Reviewing an antibody Fv against a Triticeae cystatin domain

A methionine on a strand of the target offers a greasy side chain, with a phenylalanine beside it and a loop of paired aspartates just beyond. The target is a cystatin domain-containing protein from Triticeae, possibly just one domain of it. All structures and changes in binding described here come from computation, not experiment.

Target sequence: GKKWMGEEVMLAFEKYKEGKSQFKDVVDYGLDELQHQCFSMESDDHTFHHFNFTVKMKKSDGDWSSTPYFAEVKEIYGRKYYSCYELSSYDDGHCNACKN

Starting Fv: VH: QVQLLQSGAELVRPGASVTLSCKASGYTSDKAIIHWVKQTPVRGLDWIGAFFVIYDEAASNQKVKGRAILTADKSSSTAYMELRSLTSEDSAVYYCTRHDGLTREYVWGTGTTVTVSS VL: DVLMTQTPLSLPVSLGGQASISCRSSQSLLDDYGIYHLEWYLQKPGQSPKLLIYKVSNRYSGVPDRFSGSGSGTDFTLKISRVETEDLGVYYCFQLFKRPFTFGGGTKLEIK

Co-folded model of the target and the binder:
Amino acid sequence: GKKWMGEEVMLAFEKYKEGKSQFKDVVDYGLDELQHQCFSMESDDHTFHHFNFTVKMKKSDGDWSSTPYFAEVKEIYGRKYYSCYELSSYDDGHCNACKN
Amino acid sequence: QVQLLQSGAELVRPGASVTLSCKASGYTSDKAIIHWVKQTPVRGLDWIGAFFVIYDEAASNQKVKGRAILTADKSSSTAYMELRSLTSEDSAVYYCTRHDGLTREYVWGTGTTVTVSS
Amino acid sequence: DVLMTQTPLSLPVSLGGQASISCRSSQSLLDDYGIYHLEWYLQKPGQSPKLLIYKVSNRYSGVPDRFSGSGSGTDFTLKISRVETEDLGVYYCFQLFKRPFTFGGGTKLEIK
Repeated sequence: GKKWMGEEVMLAFEKYKEGKSQFKDVVDYGLDELQHQCFSMESDDHTFHHFNFTVKMKKSDGDWSSTPYFAEVKEIYGRKYYSCYELSSYDDGHCNACKN
Repeated sequence: QVQLLQSGAELVRPGASVTLSCKASGYTSDKAIIHWVKQTPVRGLDWIGAFFVIYDEAASNQKVKGRAILTADKSSSTAYMELRSLTSEDSAVYYCTRHDGLTREYVWGTGTTVTVSS
Repeated sequence: DVLMTQTPLSLPVSLGGQASISCRSSQSLLDDYGIYHLEWYLQKPGQSPKLLIYKVSNRYSGVPDRFSGSGSGTDFTLKISRVETEDLGVYYCFQLFKRPFTFGGGTKLEIK
């Protein structure tokens, strides 16, 4: 069961996408591939998950393209916090803390 | 009131694997975190790892990474620890302890003695 | 690893007396939200450990108010007033701030 992970990364992506002009002409999009990079606990009340995932997007005048992203989903004292950014050839989203 | 009943004593040979179980009786929730702790006379209490029921995820002590596999079966309310590649240093009493964020119950299991001998 | 040093290793007390147990961590246990991740446990003879105090000073449900915890930074103390026979056993501090989470070496409380 990885359905909830897909829901979490897409929520993180939605928050990242809000208000950004680079997405204004996107007419359709969805989760393409998902890699759960790690789960980490700092304490019973402070956990995070890190993901690498891709989003397929179609612009009004273009073909589908797939763009890679990193997401962090934190839970801190019962509340969730989302971060997302686009990956590049120089930043593969690898987290050294996840190795622990 | 939740009680944690652990599986019975194990006598195993070096190099073998063992799976210990920890069954919750009574009300439990998905917010439960199952910690596993090793106890020996020489070193006292050592944390092995934790399993988060809601995430179906484990975090473990680096000293046992790759050897200790933590899982749970929600339908039977049972947590498991498989410990592989046993040595005499793994002889100990192993406890599970359940931290439940919803019920605020913090309960320890009865312990399982593992003896590793040739 | 965070080293947890408990003193004393053995603590004889009279019934009705007071006990004080020290736990020192090799680094601060304070998180970014102002919470110290330090717990105290009692293991009575022949029993599994039981939680007494969490987050330095909070008594777990059912724990008598003669148990109190205090401390900050790297120095923490468990105090027991009016010691009863039910209080005998080994006390452990435990940190849940930095993995691997670690216990102190234990303090055996015994009657003189």

H: and L: mark the antibody's heavy and light chains, each numbered sequentially, and residues without a prefix belong to the target. Each candidate is built on and compared with the incumbent, the best design so far.

The first candidate changes H:phenylalanine 52 to leucine and H:glutamate 57 to arginine, both in CDR-H2. The phenylalanine rests against Phe39, Met41 and Thr47, while the glutamate hydrogen-bonds to His36 and touches Phe39. The pair comes out behind in the prediction. No reliable binding geometry emerges, and neither mutation can be blamed alone.

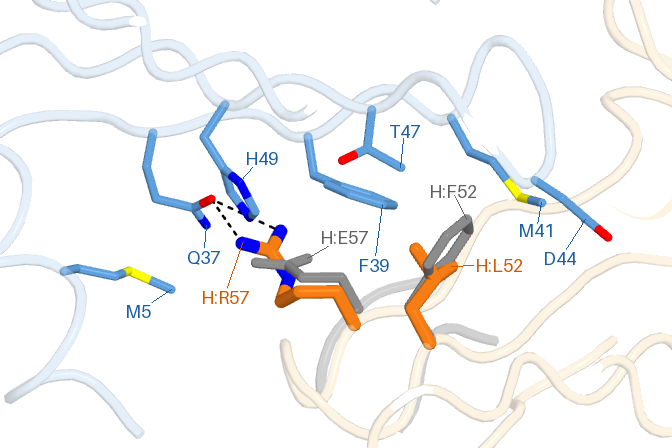
H:Leu52 and H:Arg57 near Phe39, Met41 and His49, with old side chains gray, new ones orange and target residues blue. Here and below, any dashes link polar atoms that lie close in one sampled model; the text follows the consensus of the predictions, so the two can differ.

In CDR-L3, the next mutation is L:arginine 99 to methionine. The arginine lies against Met41 and hydrogen-bonds to its backbone. Computed binding is essentially unchanged, so the starting design stays. Methionine keeps the packing without the hydrogen bond, which suggests that bond is dispensable.

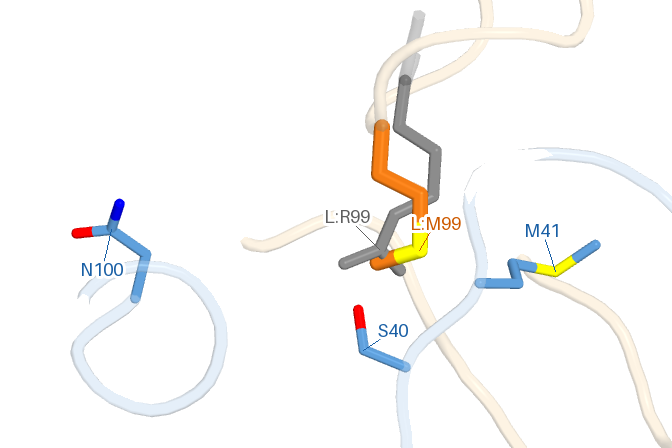
L:arginine 99 to methionine, with Ser40, Met41 and Asn100.

H:isoleucine 54 to arginine alters a CDR-H2 residue that has no lasting contact with the target. Computed binding goes up, and this candidate becomes the incumbent. The arginine forms a salt bridge with Glu75, although the one between L:Lys55 and Asp45 disappears. A long, positive side chain probably helps by reaching a carboxylate that isoleucine cannot use.

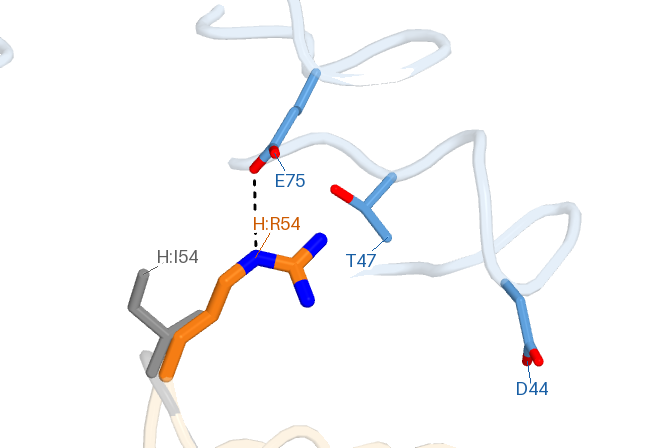
H:isoleucine 54 to arginine, with Asp44, Thr47 and Glu75.

Another candidate combines H:arginine 54 to lysine with H:tyrosine 55 to leucine. Both old residues engage Glu75, the arginine by its salt bridge and the tyrosine by a hydrogen bond, and the tyrosine ring also meets Trp4, Phe39 and His49. The prediction puts this far behind, with no trustworthy placement of the antibody. Lysine keeps the charge, so the lost ring is the likelier cause, but the pair cannot establish that.

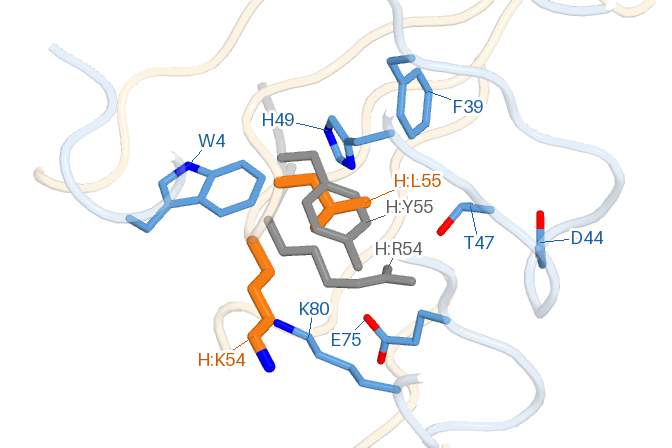
H:arginine 54 to lysine and H:tyrosine 55 to leucine, with Trp4, Phe39, His49 and Glu75.

H:tyrosine 55 to glycine removes that same side chain while leaving H:Arg54 in place. Computed binding goes down sharply. The modelled complex is too uncertain to read, but glycine offers neither ring nor hydroxyl and may also loosen the loop.

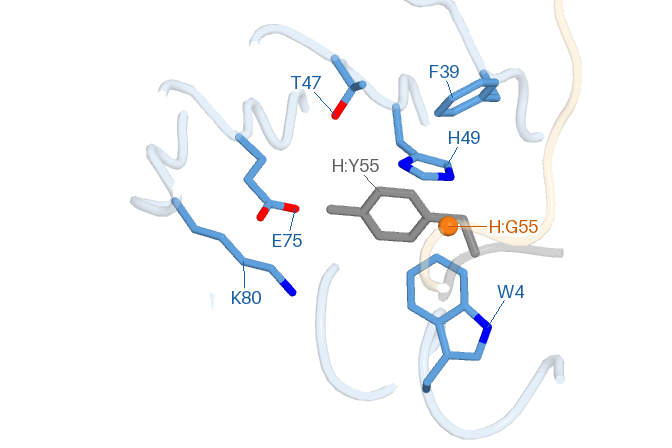
H:tyrosine 55 to glycine, laid onto the earlier design's pose, with Trp4, Phe39, His49 and Glu75.

H:phenylalanine 52 to isoleucine replaces the ring lying against Phe39, Met41 and Thr47. This candidate comes out ahead in the prediction and is carried forward. Isoleucine keeps Phe39 and Met41 but gives up Thr47. Elsewhere, H:Ile33 reaches Met41, L:Asp31 reaches His46, and L:Lys55 regains Asp45. A compact, branched side chain may let the surfaces settle together better. The earlier leucine came with a second mutation, so it makes no clean comparison.

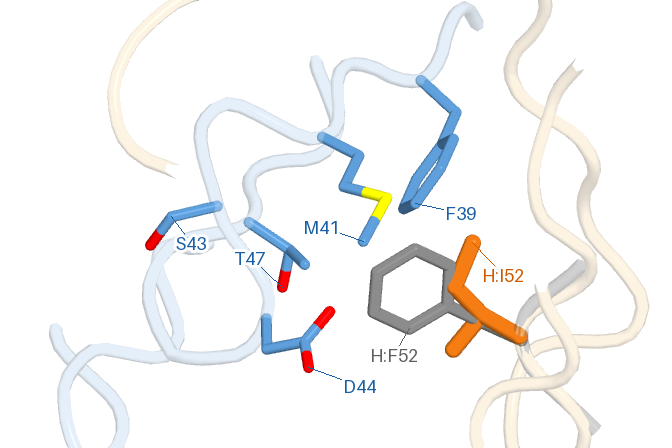
H:phenylalanine 52 to isoleucine, with Phe39, Met41 and Thr47.

H:glutamate 57 to tyrosine is then paired with L:phenylalanine 101 to tyrosine. Here the glutamate touches Phe39 and hydrogen-bonds to His49, and the CDR-L3 phenylalanine sits against Met41 and Ser43. Predicted binding falls a long way, and no dependable arrangement is found. The lost carboxylate or a hydroxyl pushed into the packing around Met41 could each be responsible.

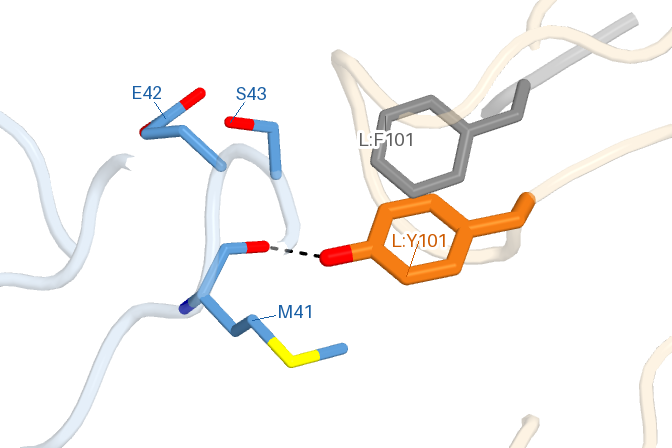
L:phenylalanine 101 to tyrosine, with Met41, Glu42 and Ser43.

The next candidate carries H:lysine 31 to arginine, in CDR-H1, and L:arginine 99 to alanine. The lysine only grazes Glu75, while the arginine hydrogen-bonds to the backbone of Met41 and Lys99. Computed binding goes up, and both mutations join the incumbent. H:Arg31 makes a salt bridge with Glu75, and L:Ala99 forms a main-chain hydrogen bond with Glu42. Asp44 trades its heavy-chain partners H:Ile33, H:His35 and H:His99 for L:His37, and ends up near the like charge of L:Glu39. Better charge pairing or a closer backbone approach could explain the gain, and the two cannot be separated.

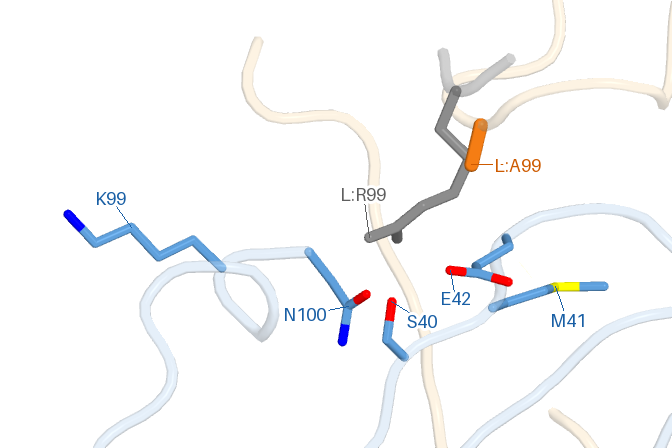
L:arginine 99 to alanine, with Met41, Glu42 and Lys99.

H:glutamate 57 to tryptophan comes together with L:alanine 99 to lysine. The glutamate now hydrogen-bonds to His36 and His49 and touches Phe39, and the alanine holds its backbone link to Glu42. The result trails far behind in the prediction. Tryptophan spreads over Phe39, Ser40 and Met41 but loses the histidines, while lysine bonds to the backbone of Met41 in place of Glu42. Added bulk seems a poor substitute for the polar contacts, though either mutation may carry the cost.

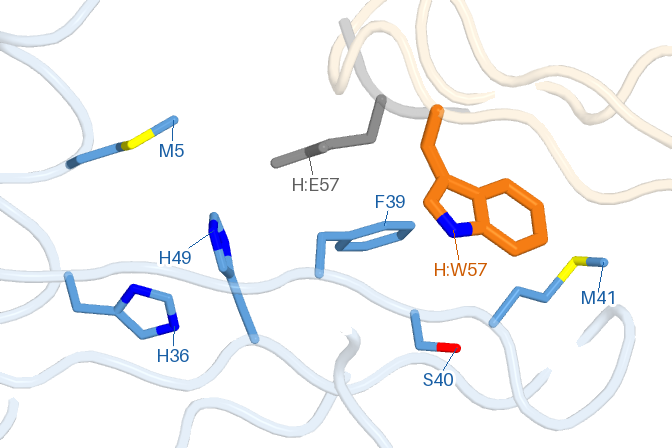
H:glutamate 57 to tryptophan, with His36, Phe39, Met41 and His49.

H:alanine 50 to leucine enlarges a small CDR-H2 side chain that touches Met41. Computed binding goes down steeply. Leucine still contacts Met41, but H:Ile33 and H:Ala59 no longer do, so the larger group probably displaces the methionine from its other partners.

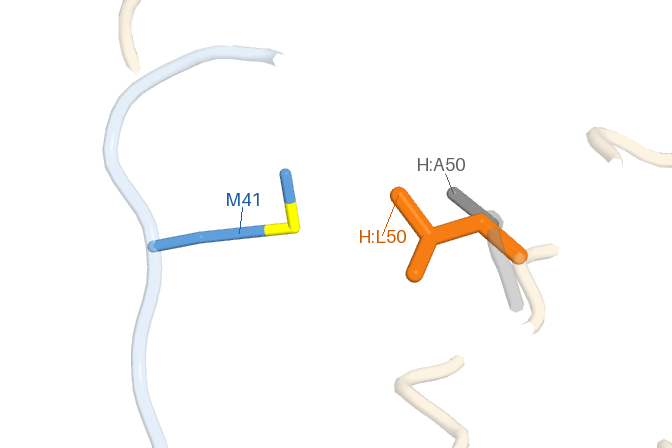
H:alanine 50 to leucine, with Met41.

H:glutamate 57 to isoleucine changes, by itself, the residue that meets His36, His49 and Phe39. It comes out behind in the prediction. Isoleucine keeps only Phe39, and Met41 again loses H:Ile33 and H:Ala59. Hydrophobic contact apparently cannot replace a carboxylate accepting hydrogen bonds from the histidines.

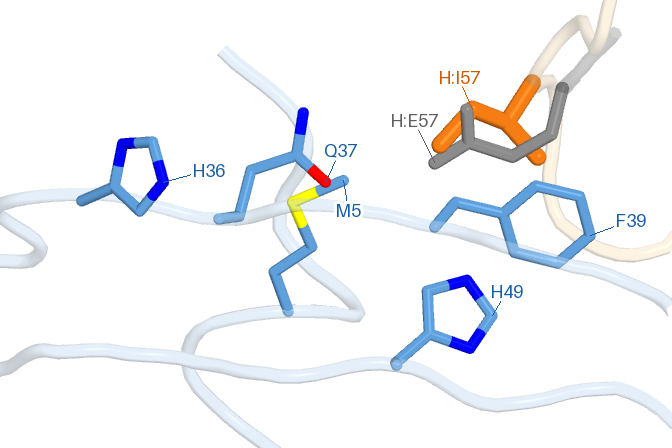
H:glutamate 57 to isoleucine, with His36, Phe39 and His49.

H:glutamate 57 to proline replaces the same histidine-binding side chain. Predicted binding drops heavily, and the antibody finds no convincing position. Proline likewise lacks the carboxylate, and its constrained backbone may also distort CDR-H2.

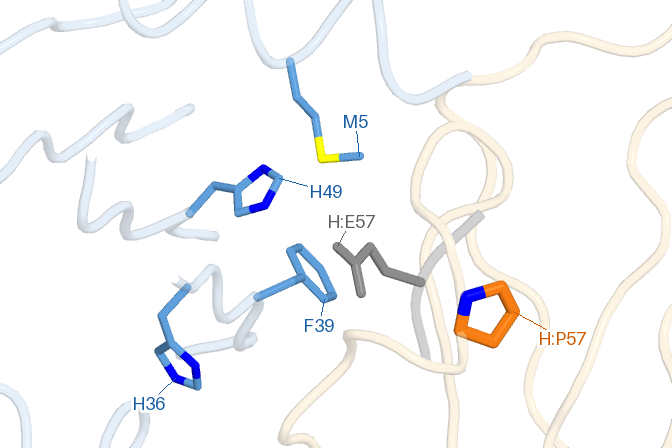
H:glutamate 57 to proline, with His36, Phe39 and His49.

H:arginine 31 to glycine and L:alanine 99 to valine alter the residues that hold a salt bridge to Glu75 and the backbone link to Glu42, respectively. The prediction leaves this candidate about level, and the incumbent stands. Glycine loses touch with the target, while valine keeps the Glu42 bond and adds packing on Met41. Either the salt bridge matters little while H:Arg54 remains, or valine makes up for its loss.

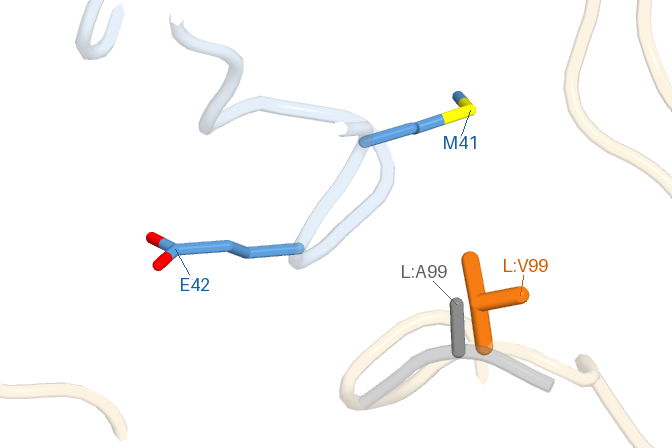
L:alanine 99 to valine, with Met41 and Glu42.

H:tyrosine 55 to leucine now appears alone. In the incumbent, the tyrosine lies among Trp4, Phe39, His49 and Lys80 and hydrogen-bonds to Glu75. This candidate comes out far behind in the prediction. Leucine retains only Phe39, and L:Lys55 loses its salt bridge to Asp45. Together with the glycine result, this suggests the site needs the ring's breadth, its hydroxyl, or both.

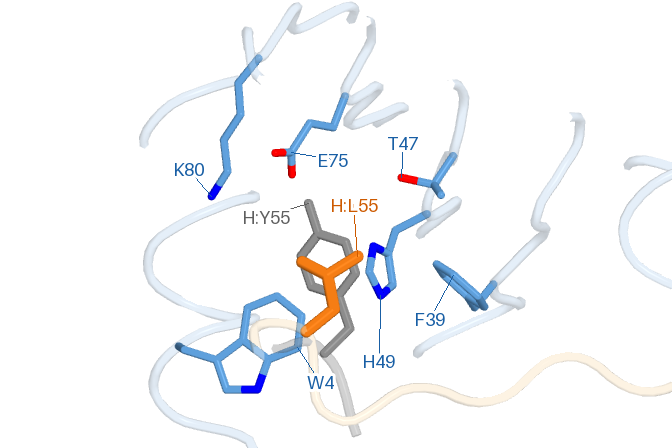
H:tyrosine 55 to leucine, with Trp4, Phe39, His49, Glu75 and Lys80.

H:alanine 50 to tryptophan puts an indole where a methyl group touches Met41. Computed binding goes down by a wide margin, with no credible complex to inspect. As with leucine, crowding beside Met41 is the likely cause.

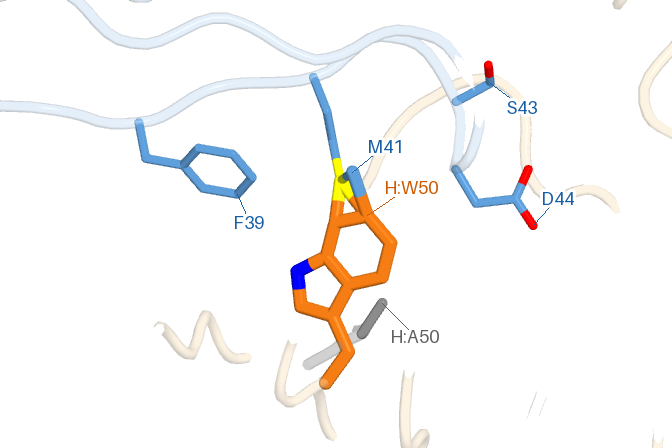
H:alanine 50 to tryptophan, with Phe39, Met41, Ser43 and Asp44.

The best design overall carries H:lysine 31 to arginine, H:phenylalanine 52 to isoleucine, H:isoleucine 54 to arginine and L:arginine 99 to alanine. It comes out far ahead of the start in the prediction, with moderate confidence in the modelled interface.

Final Fv: VH: QVQLLQSGAELVRPGASVTLSCKASGYTSDRAIIHWVKQTPVRGLDWIGAFIVRYDEAASNQKVKGRAILTADKSSSTAYMELRSLTSEDSAVYYCTRHDGLTREYVWGTGTTVTVSS VL: DVLMTQTPLSLPVSLGGQASISCRSSQSLLDDYGIYHLEWYLQKPGQSPKLLIYKVSNRYSGVPDRFSGSGSGTDFTLKISRVETEDLGVYYCFQLFKAPFTFGGGTKLEIK

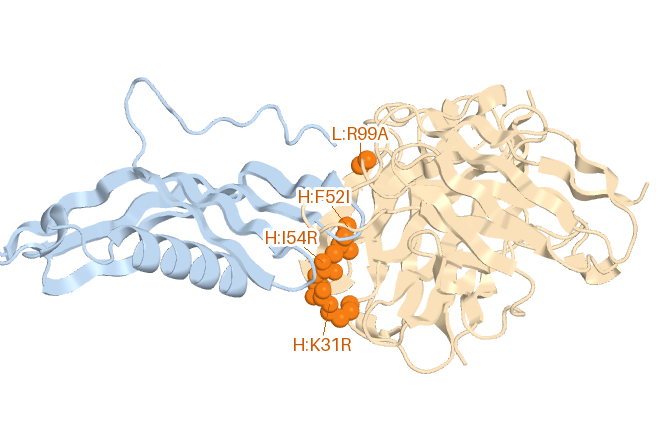
The final complex, with the target pale blue, the binder pale orange and side chains that differ from the start as orange spheres.

The predictions favor an interface carried by CDR-H2. They favor H:Tyr55 against Trp4, Phe39 and His49, with its hydroxyl on Glu75, and H:Glu57 accepting hydrogen bonds from His36 and His49. Glu75 also suits a positive partner, with firmer evidence for H:Arg54 than for H:Arg31. Around Phe39 and Met41, compact nonpolar side chains fare best, notably H:Ile52 and H:Ala50. L:Ala99 bonds to Glu42 through its backbone, and valine there appears tolerated. The other light-chain contacts with Asp44, Asp45 and Tyr77 remain untested by mutation, as does the like-charge approach of L:Glu39 to Asp44. The predictions argue against enlarging H:Ala50, swapping H:Tyr55 for a smaller nonaromatic residue, or giving up the carboxylate of H:Glu57.